User: The target is the pyruvate carboxyltransferase domain of Xylella fastidiosa 2-isopropylmalate synthase.

Target sequence: IRIFDTTLRDGEQSPGCSMPAQQKLVMARALDALGVDIIETGFPASSQSDYEAMTLIARELRRPTLAVLSRCLQADIETSARALESATKPRLHVFLSTSPLHREHKLRMSKEQVLESVHKHVSLSRTLIDDVEFSAEDATRTEEDFLIEVTRVAIAAGATTINLPDTVGFSTPEEIRNMFTRVIANVEGANKVIFSAHCHDDLGLAVANSLAAIEGGARQIECTINGIGERAGNCALEELTMVLKVRNAFYNIDTSIHTSRIV

Starting nanobody: QVQLVESGGALVQPGGSLRLSCAASGFTVYNYMISWYRQAPGKEREWVAAIIAAFDITSYEDSVKGRFTISRDDARNTVYLQMNSLKPEDTAVYYCARLVREGGRFINYWGQGTQVTVSS

The predicted pose of the binder on its target:
């Protein structure tokens, strides 16, 4: 299983409180030393500081995959690809909201317009970077048939990882497992990509929901580290990896995390 | 309550040395990224150095590499900044900061600062 750490991106602060690029580099070195597979460094199209941090990190860290987040907008994707220029293992992570609430009120897009945007922007991303992750933002509130269709389009457009997040954090483990099981079962080409989960901890279920996603077929988990600070707002990397280690007989899944470095 | 108290700031001549201390209470420095920042008059606060003790990681801003050393004393729950070969451009208020994650965001908690003045 792949551990995708979003600490550097999810930790974005209010204006005037941004983490300097050098601090992001220090944190990235700690995550690399821990054995994290993918480090998401920021959102370079929205922040010059994130762009600078990515550049610094890419020049120093060679082992992990380095990812940046991008909206489904051509200019954002191109900026993100430039930020990844020096990375040994770059990943472009594009997202678009798929739920009816977000389609109507956030995007003001029809289902057909969402599908067209996904196809266009995943295809564009693939021309720039070989490793492309697509996130169906607010996946757990998206109609199942539409989520399946979006996933199929993203895979056909060249996505190599499909992330199905629980953006609101209200899902139960059974709901999450069923979502992954059903999407994977109903999407042609599902066996050619890695499915990823990103679970918010609003009800204290992020670790349990992430484990349920693994049971449903996810092989990448997006999480953050608690060991440098207070409790995370999404799946805690330390807790997830310790459960997989302690309950290995049940899950039969390993990670690259050096758990001896987790206090 | 969580506190960071800086001390050791002084007036020194160019080429001199100074050791700053950041005494922490209410938390264990081992478990956090502790940074030194500085702010010269009329300028923005800038990062100088950081330590993450749990991972044996230290890092320095380019202009201070080789001259400054960040370290810790776990028994005293204190982080130090040893400053050698001081230059007039090192003149600033030096702040100790603890980086924490609250509500999914990174926030620095600052000490009160200690004044370092390097002048001939």
């Amino acid at each position: 299983i792949r551990i995708f750490d979003t600490t550097l991106r999810d930790g974005e602060q209010s204006p005037g409180c941004s983490m300097p690029a050098q601090q992001k580099l220090v944190m990235a070195r700690a995550l690399d030393a821990l054995g994290v597979d993918i480090i998401e460094t920021g959102f370079p199209a929205s922040s010059q500081s994130d762009y600078e941090a990515m550049t610094l990190i890419a020049r120093e860290l060679r082992r992990p995959t380095l990812a940046v987040l991008s909206r489904c907008l051509q200019a954002d994707i191109e900026t993100s690809a430039r930020a990844l220029e020096s990375a040994t293992k770059p990943r472009l992570h594009v997202f678009l909201s798929t739920s009816p609430l977000h389609r109507e009120h956030k995007l003001r897009m029809s289902k057909e317009q969402v599908l067209e945007s996904v196809h266009k922007h995943v295809s564009l991303s693939r021309t720039l970077i070989d490793d492309v992750e697509f996130s169906a933002e607010d996946a757990t509130r998206t109609e199942e048939d539409f989520l399946i269709e979006v996933t199929r389009v993203a895979i056909a457009a060249g996505a190599t990882t499909i992330n199905l997040p629980d953006t609101v954090g209200f899902s139960t483990p059974e709901e999450i497992r069923n979502m992954f099981t059903r999407v994977i079962a109903n999407v042609e080409g599902a066996n050619k990509v890695i499915f990823s989960a990103h679970c918010h901890d609003d009800l204290g279920l992020a670790v349990a929901n992430s484990l349920a996603a693994i049971e449903g077929g996810a092989r990448q988990i997006e999480c953050t580290i608690n060991g440098i600070g207070e409790r995370a707002g999404n799946c805690a990397l330390e807790e997830l990896t310790m459960v997989l280690k302690v309950r290995n007989a049940f899950y039969n899944i390993d990670t690259s995390i050096h758990t001896s470095r987790i206090v | 309550q969580v506190q960071l108290v800086e001390s050791g700031g002084a007036l020194v001549q160019p080429g001199g040395s100074l050791r700053l201390s950041c005494a922490a209470s209410g938390f264990t420095v081992y478990n956090y990224m502790i940074s030194w920042y500085r702010q010269a008059p009329g300028k923005e606060r800038e990062w100088v150095a950081a330590i993450i003790a749990a991972f044996d990681i230290t890092s320095y801003e380019d202009s201070v590499k080789g001259r400054f050393t960040i370290s810790r004393d776990d028994a005293r729950n204190t982080v130090y900044l040893q400053m050698n070969s001081l230059k007039p451009e090192d003149t600033a208020v030096y702040y100790c900061a603890r980086l924490v994650r609250e509500g999914g965001r990174f926030i620095n908690y600052w000490g009160q600062g200690t004044q370092v003045t390097v002048s001939s």

What is the site like?

Reply: It combines a helical surface with neighboring loops. Numbering each chain sequentially, binder M33, I52, F55 and I57 cover the target helix around V26 and A30, binder S35 and Y37 hydrogen-bond to target Q23, and CDR3 reaches the loops. All structures and effects here are computed, not measured.

User: Which direction does binding move with I52→F + G104→Q?

Reply: Upward, in the prediction. In CDR2, F52 keeps the contact with target V26 and adds A30, plausibly covering more nonpolar surface. In CDR3, Q104 only brushes the target, as glycine does. Binder Y32 and Y37 lose some packing. Neither mutation is isolated, and both enter the parent sequence, the base for the next candidate.

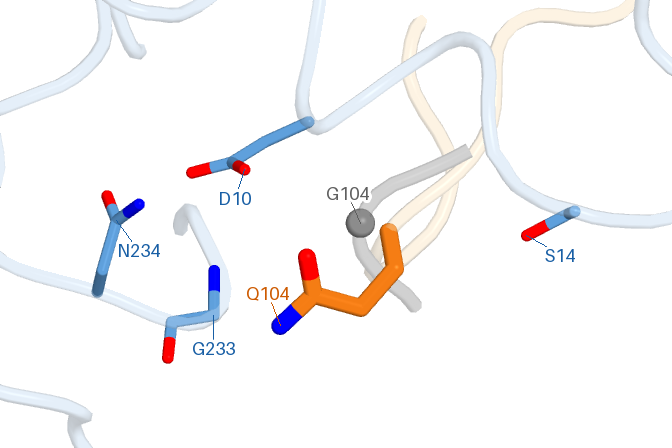
G104→Q near target D10, S14, G233 and N234, with the old residue gray, the new orange and the target blue. The close-ups each come from a single predicted structure, whose polar contacts are dashed; a bond that most other predictions lack is treated as absent in the text.

User: Tell me if R101→Y + R105→E compromises binding.

Reply: No, predicted binding is intact, at about the same level. In CDR3, Y101 gives up a backbone hydrogen bond with target E230 and gains packing against T7, D10, G11 and A232. Position 105 trades target C17 for a hydrogen bond to S14. The parent sequence stays.

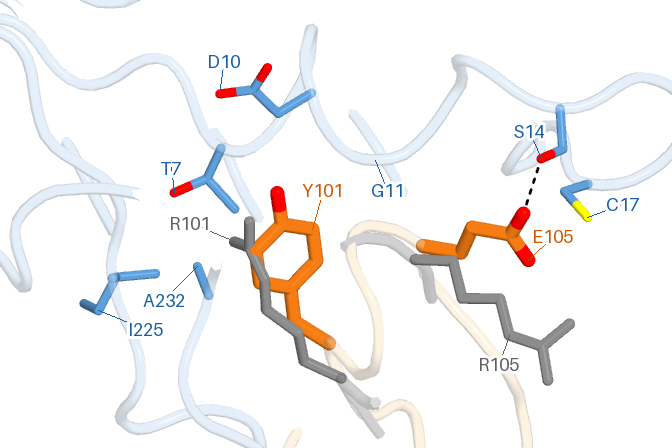
R101→Y + R105→E among target T7, S14, C17 and A232.

User: Does S35→Q + R105→H show enhanced affinity over the parent sequence?

Reply: No, predicted affinity is greatly diminished, and the pair is dropped. In the parent, CDR1's S35 bonds to target Q23 and R105 rests against target C17. The candidate cannot be placed reliably, so its contacts are unknown.

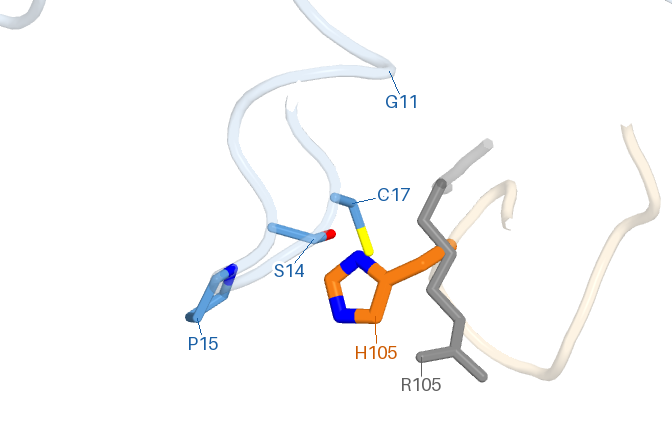
R105→H overlaid on the parent's pose, near target S14, P15 and C17.

User: Judge F52→M + R101→S: does binding drop?

Reply: Yes, modelled binding drops, so neither is kept. Losing the ring over target V26 and A30, or arginine's reach to target T224, could matter, but there is no dependable pose to check.

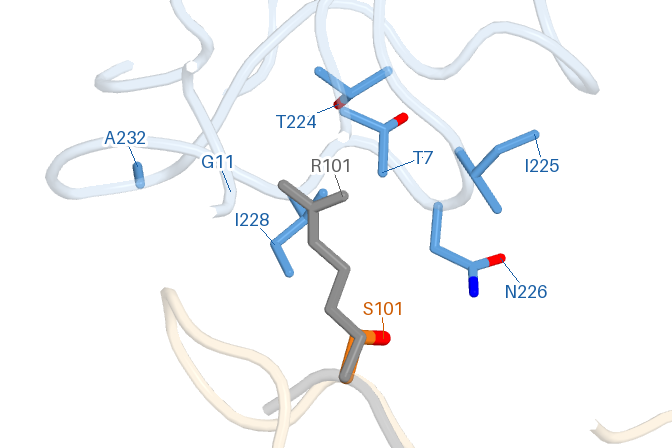
R101→S beside target T7, T224 and I225.

User: Is R101→F bad news for binding?

Reply: No, good news: predicted binding rises. Arginine's contacts with target T224 and E230 give way to packing against T7. A neutral ring may suit this recess better than a charge; tyrosine's earlier tie could reflect its hydroxyl or its companion mutation. F101 carries forward.

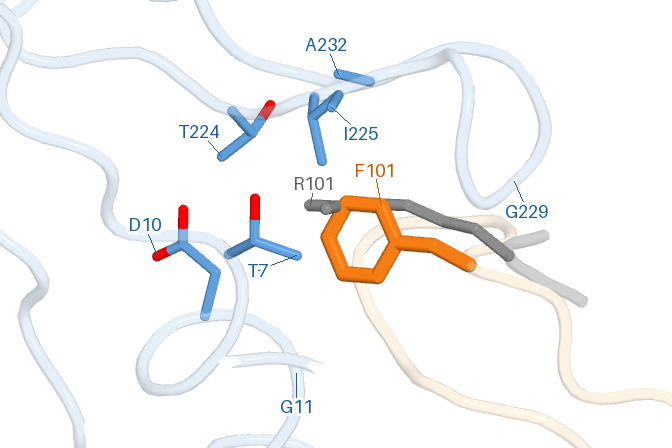
R101→F amid target T7, G11, T224 and A232.

User: Does the nanobody bind better with I57→Q + F101→Q?

Reply: No, it is predicted to bind far worse, and the parent stands. Polar amides replace I57, which covers target V26, R29 and A30, and F101, against target T7. Lost hydrophobic packing is plausible, though the new arrangement is uncertain.

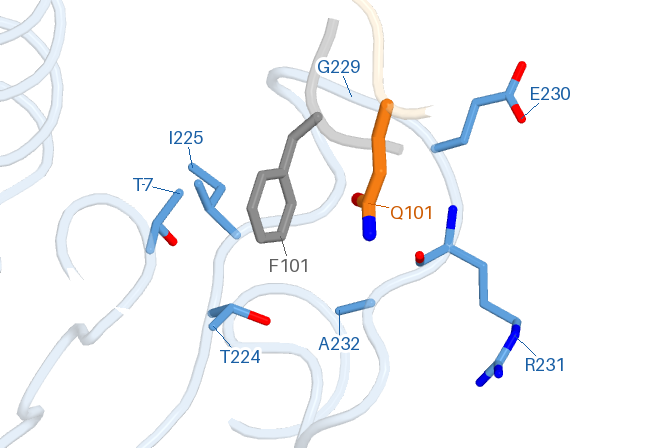
F101→Q superimposed on the parent's pose, near target T7, T224 and E230.

User: Which way does binding move with I57→N + E102→A?

Reply: Sharply downward, as modelled, so both are discarded. The pair makes a helix contact polar and trims the CDR3 side chain lying against target E230. Without a trustworthy pose or separate mutations, the cause stays open.

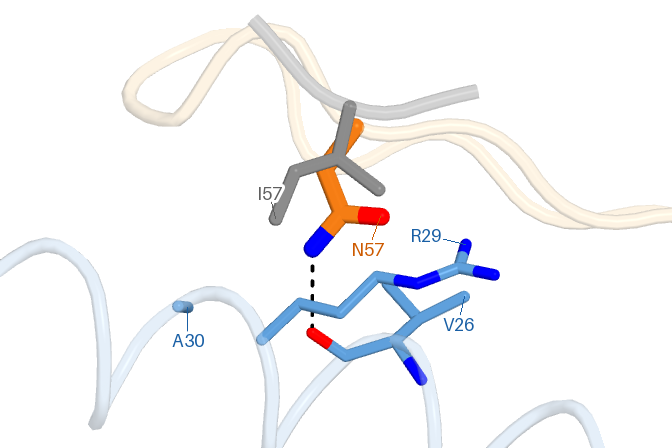
I57→N facing target V26, R29 and A30.

User: Tell me whether A54→R + G103→N compromises binding.

Reply: It doesn't; it strengthens predicted binding. CDR2's A54 has no stable contact, whereas R54 hydrogen-bonds to the backbone of target R261 and V263, a job suited to arginine's long reach and donor groups. Position 103 goes from grazing target R231 to a backbone hydrogen bond with it, and binder F101 adds packing on target G11 and T224. Both mutations join the parent sequence.

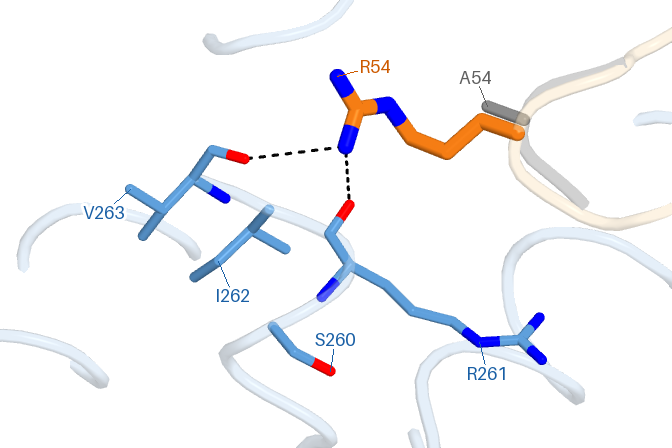
A54→R alongside target S260 through V263.

User: Does R54→E enhance affinity over that parent?

Reply: No, computed affinity is diminished. The bonds to the target backbone vanish, leaving a faint touch on R261. Glutamate's carboxylate cannot donate hydrogen bonds to carbonyls, which probably explains the loss. R54 stays.

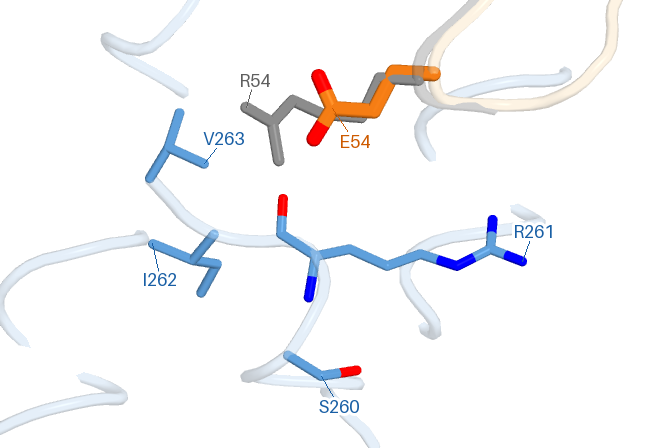
R54→E alongside target R261 and V263.

User: Judge S35→R: does binding drop?

Reply: Yes, it drops steeply in the prediction, and serine stays. No reliable pose emerges, but a bulky arginine probably cannot fit where serine bonds to target Q23. The earlier candidate containing Q35 is consistent with that.

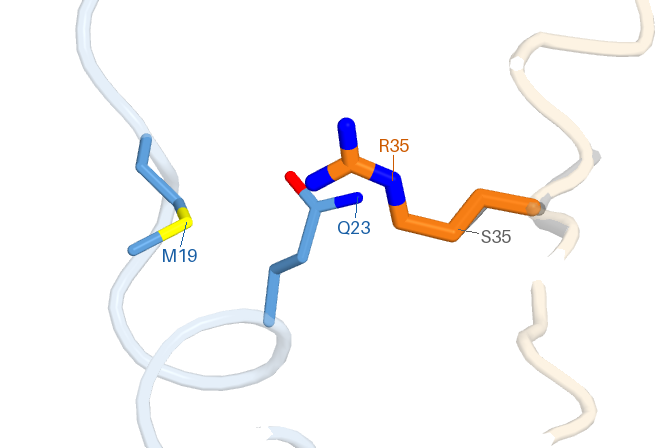
S35→R placed on the parent's pose, by target M19 and Q23.

User: Is Q104→G bad news for binding?

Reply: No, the prediction is neutral. Q104's hydrogen bond to target N234 gives way to glancing loop contacts, so it appears dispensable. That hints that F52 matters more in their shared gain, although the background differs. The parent keeps Q104.

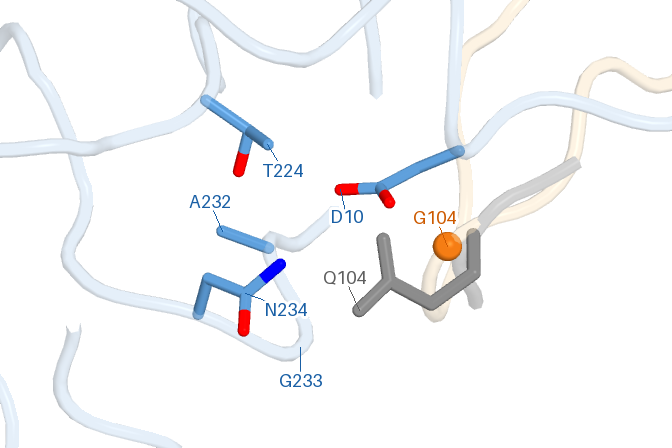
Q104→G near target D10, G233 and N234.

User: Does it bind better with T58→W + N108→H?

Reply: No, predicted binding is about the same. CDR2 position 58 only skims target R29 with either side chain. CDR3's H108 turns a faint contact with target Q23 into a hydrogen bond, without net benefit to the pair. Neither is adopted.

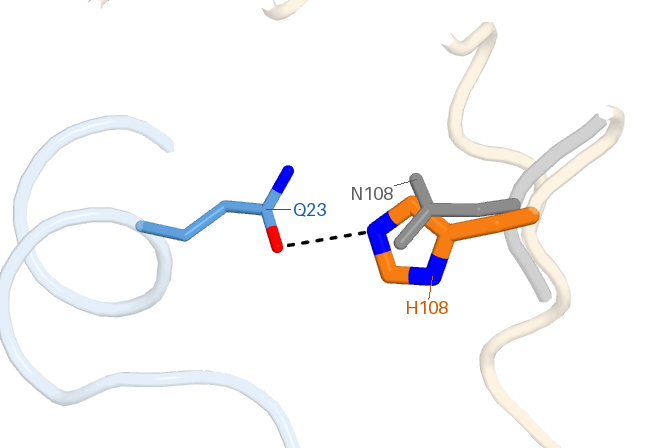
N108→H next to target Q23.

User: Which direction does binding take with A50→R?

Reply: Far downward, by prediction. CDR2's A50 lightly touches target V26, and the candidate has no convincing placement. A long, charged side chain probably crowds this nonpolar spot. Alanine remains.

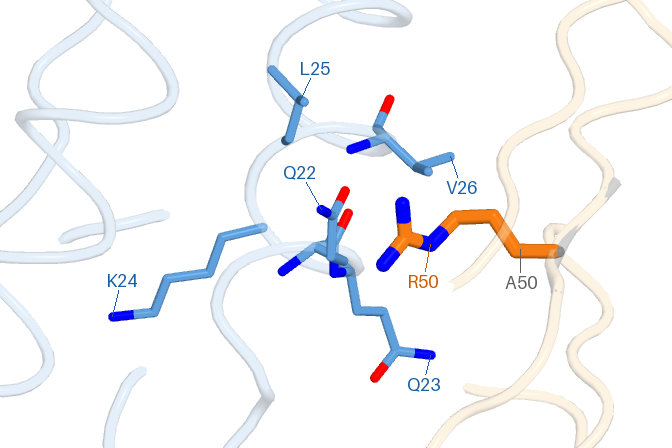
A50→R overlaid on the parent's pose, beside target Q22 through V26.

User: Tell me if F55→I + F101→K compromises binding.

Reply: Yes, modelled binding is severely compromised, so both rings stay. In the parent, F55 covers target A30, A33, L34 and R261, while F101 nestles among target T7, D10, G11 and T224. Losing either ring could be costly, but the candidate's geometry is unresolved.

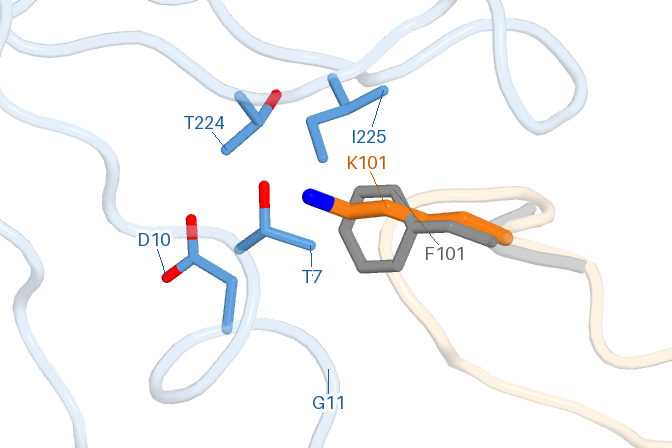
F101→K set on the parent's pose, among target T7, D10, G11 and T224.

User: Does F52→V + R105→Q show enhanced affinity?

Reply: No, expected affinity is much diminished. F52 packs against target V26, M27 and A30, whereas the shorter valine hardly reaches the helix. Q105 loses arginine's packing on target S14 and merely grazes G11. Either loss may contribute, and the parent is unchanged.

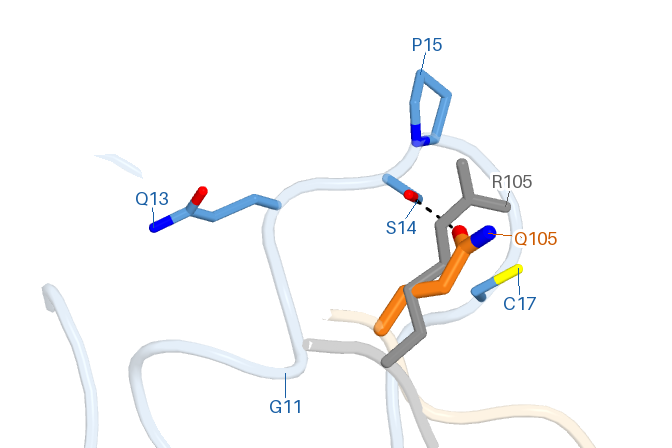
R105→Q near target G11, S14 and C17.

User: Judge I107→T + N108→Q: does binding drop?

Reply: No, predicted binding climbs, and both are kept. CDR3 position 107 still just brushes target S14. Q108, one methylene longer than asparagine, now hydrogen-bonds to target Q23, and binder F101 gains contact with target N226. Since H108 also bonds to Q23 in a neutral candidate, that bond alone may not explain the gain.

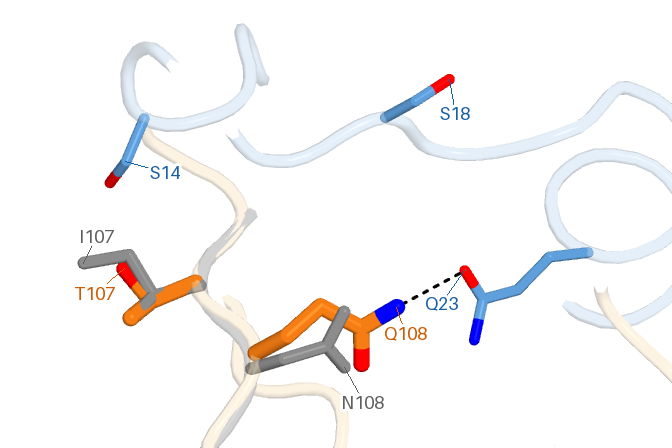
I107→T + N108→Q with target S14, S18 and Q23.

User: Which design is best overall?

Reply: The one carrying I52→F + A54→R + R101→F + G103→N + G104→Q + I107→T + N108→Q. It is predicted to bind far better than the start, with moderate confidence in its interface.

Final sequence: QVQLVESGGALVQPGGSLRLSCAASGFTVYNYMISWYRQAPGKEREWVAAIFARFDITSYEDSVKGRFTISRDDARNTVYLQMNSLKPEDTAVYYCARLVFENQRFTQYWGQGTQVTVSS

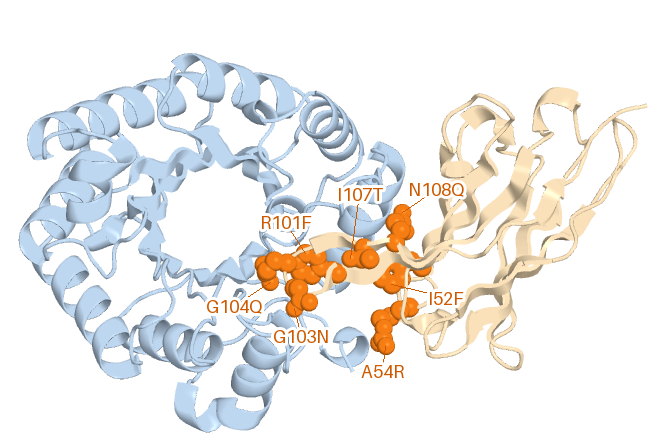
The final complex, with the target pale blue, the binder pale orange and the changed side chains as orange spheres.

User: What does this target want from a binder?

Reply: The predictions favor hydrophobic cover for the target helix from V26 to L34, supplied by binder M33, F52, F55 and I57. Around target Q23, they favor hydrogen-bond partners: a small serine at binder position 35, with Y37 and Q108. Binder F101 and F106 fit aromatic rings against target T7 and G11, while a long donor at binder position 54 reaches the backbone of target R261 and V263. Support for M33, Y37 and F106 comes from contacts alone, and position 104 tolerates glycine.

They disfavor arginine at binder positions 35 and 50, and glutamate at 54. Removing the rings at 52, 55 or 101, or making 57 polar, also looks unfavorable, though those losses all come from paired mutations.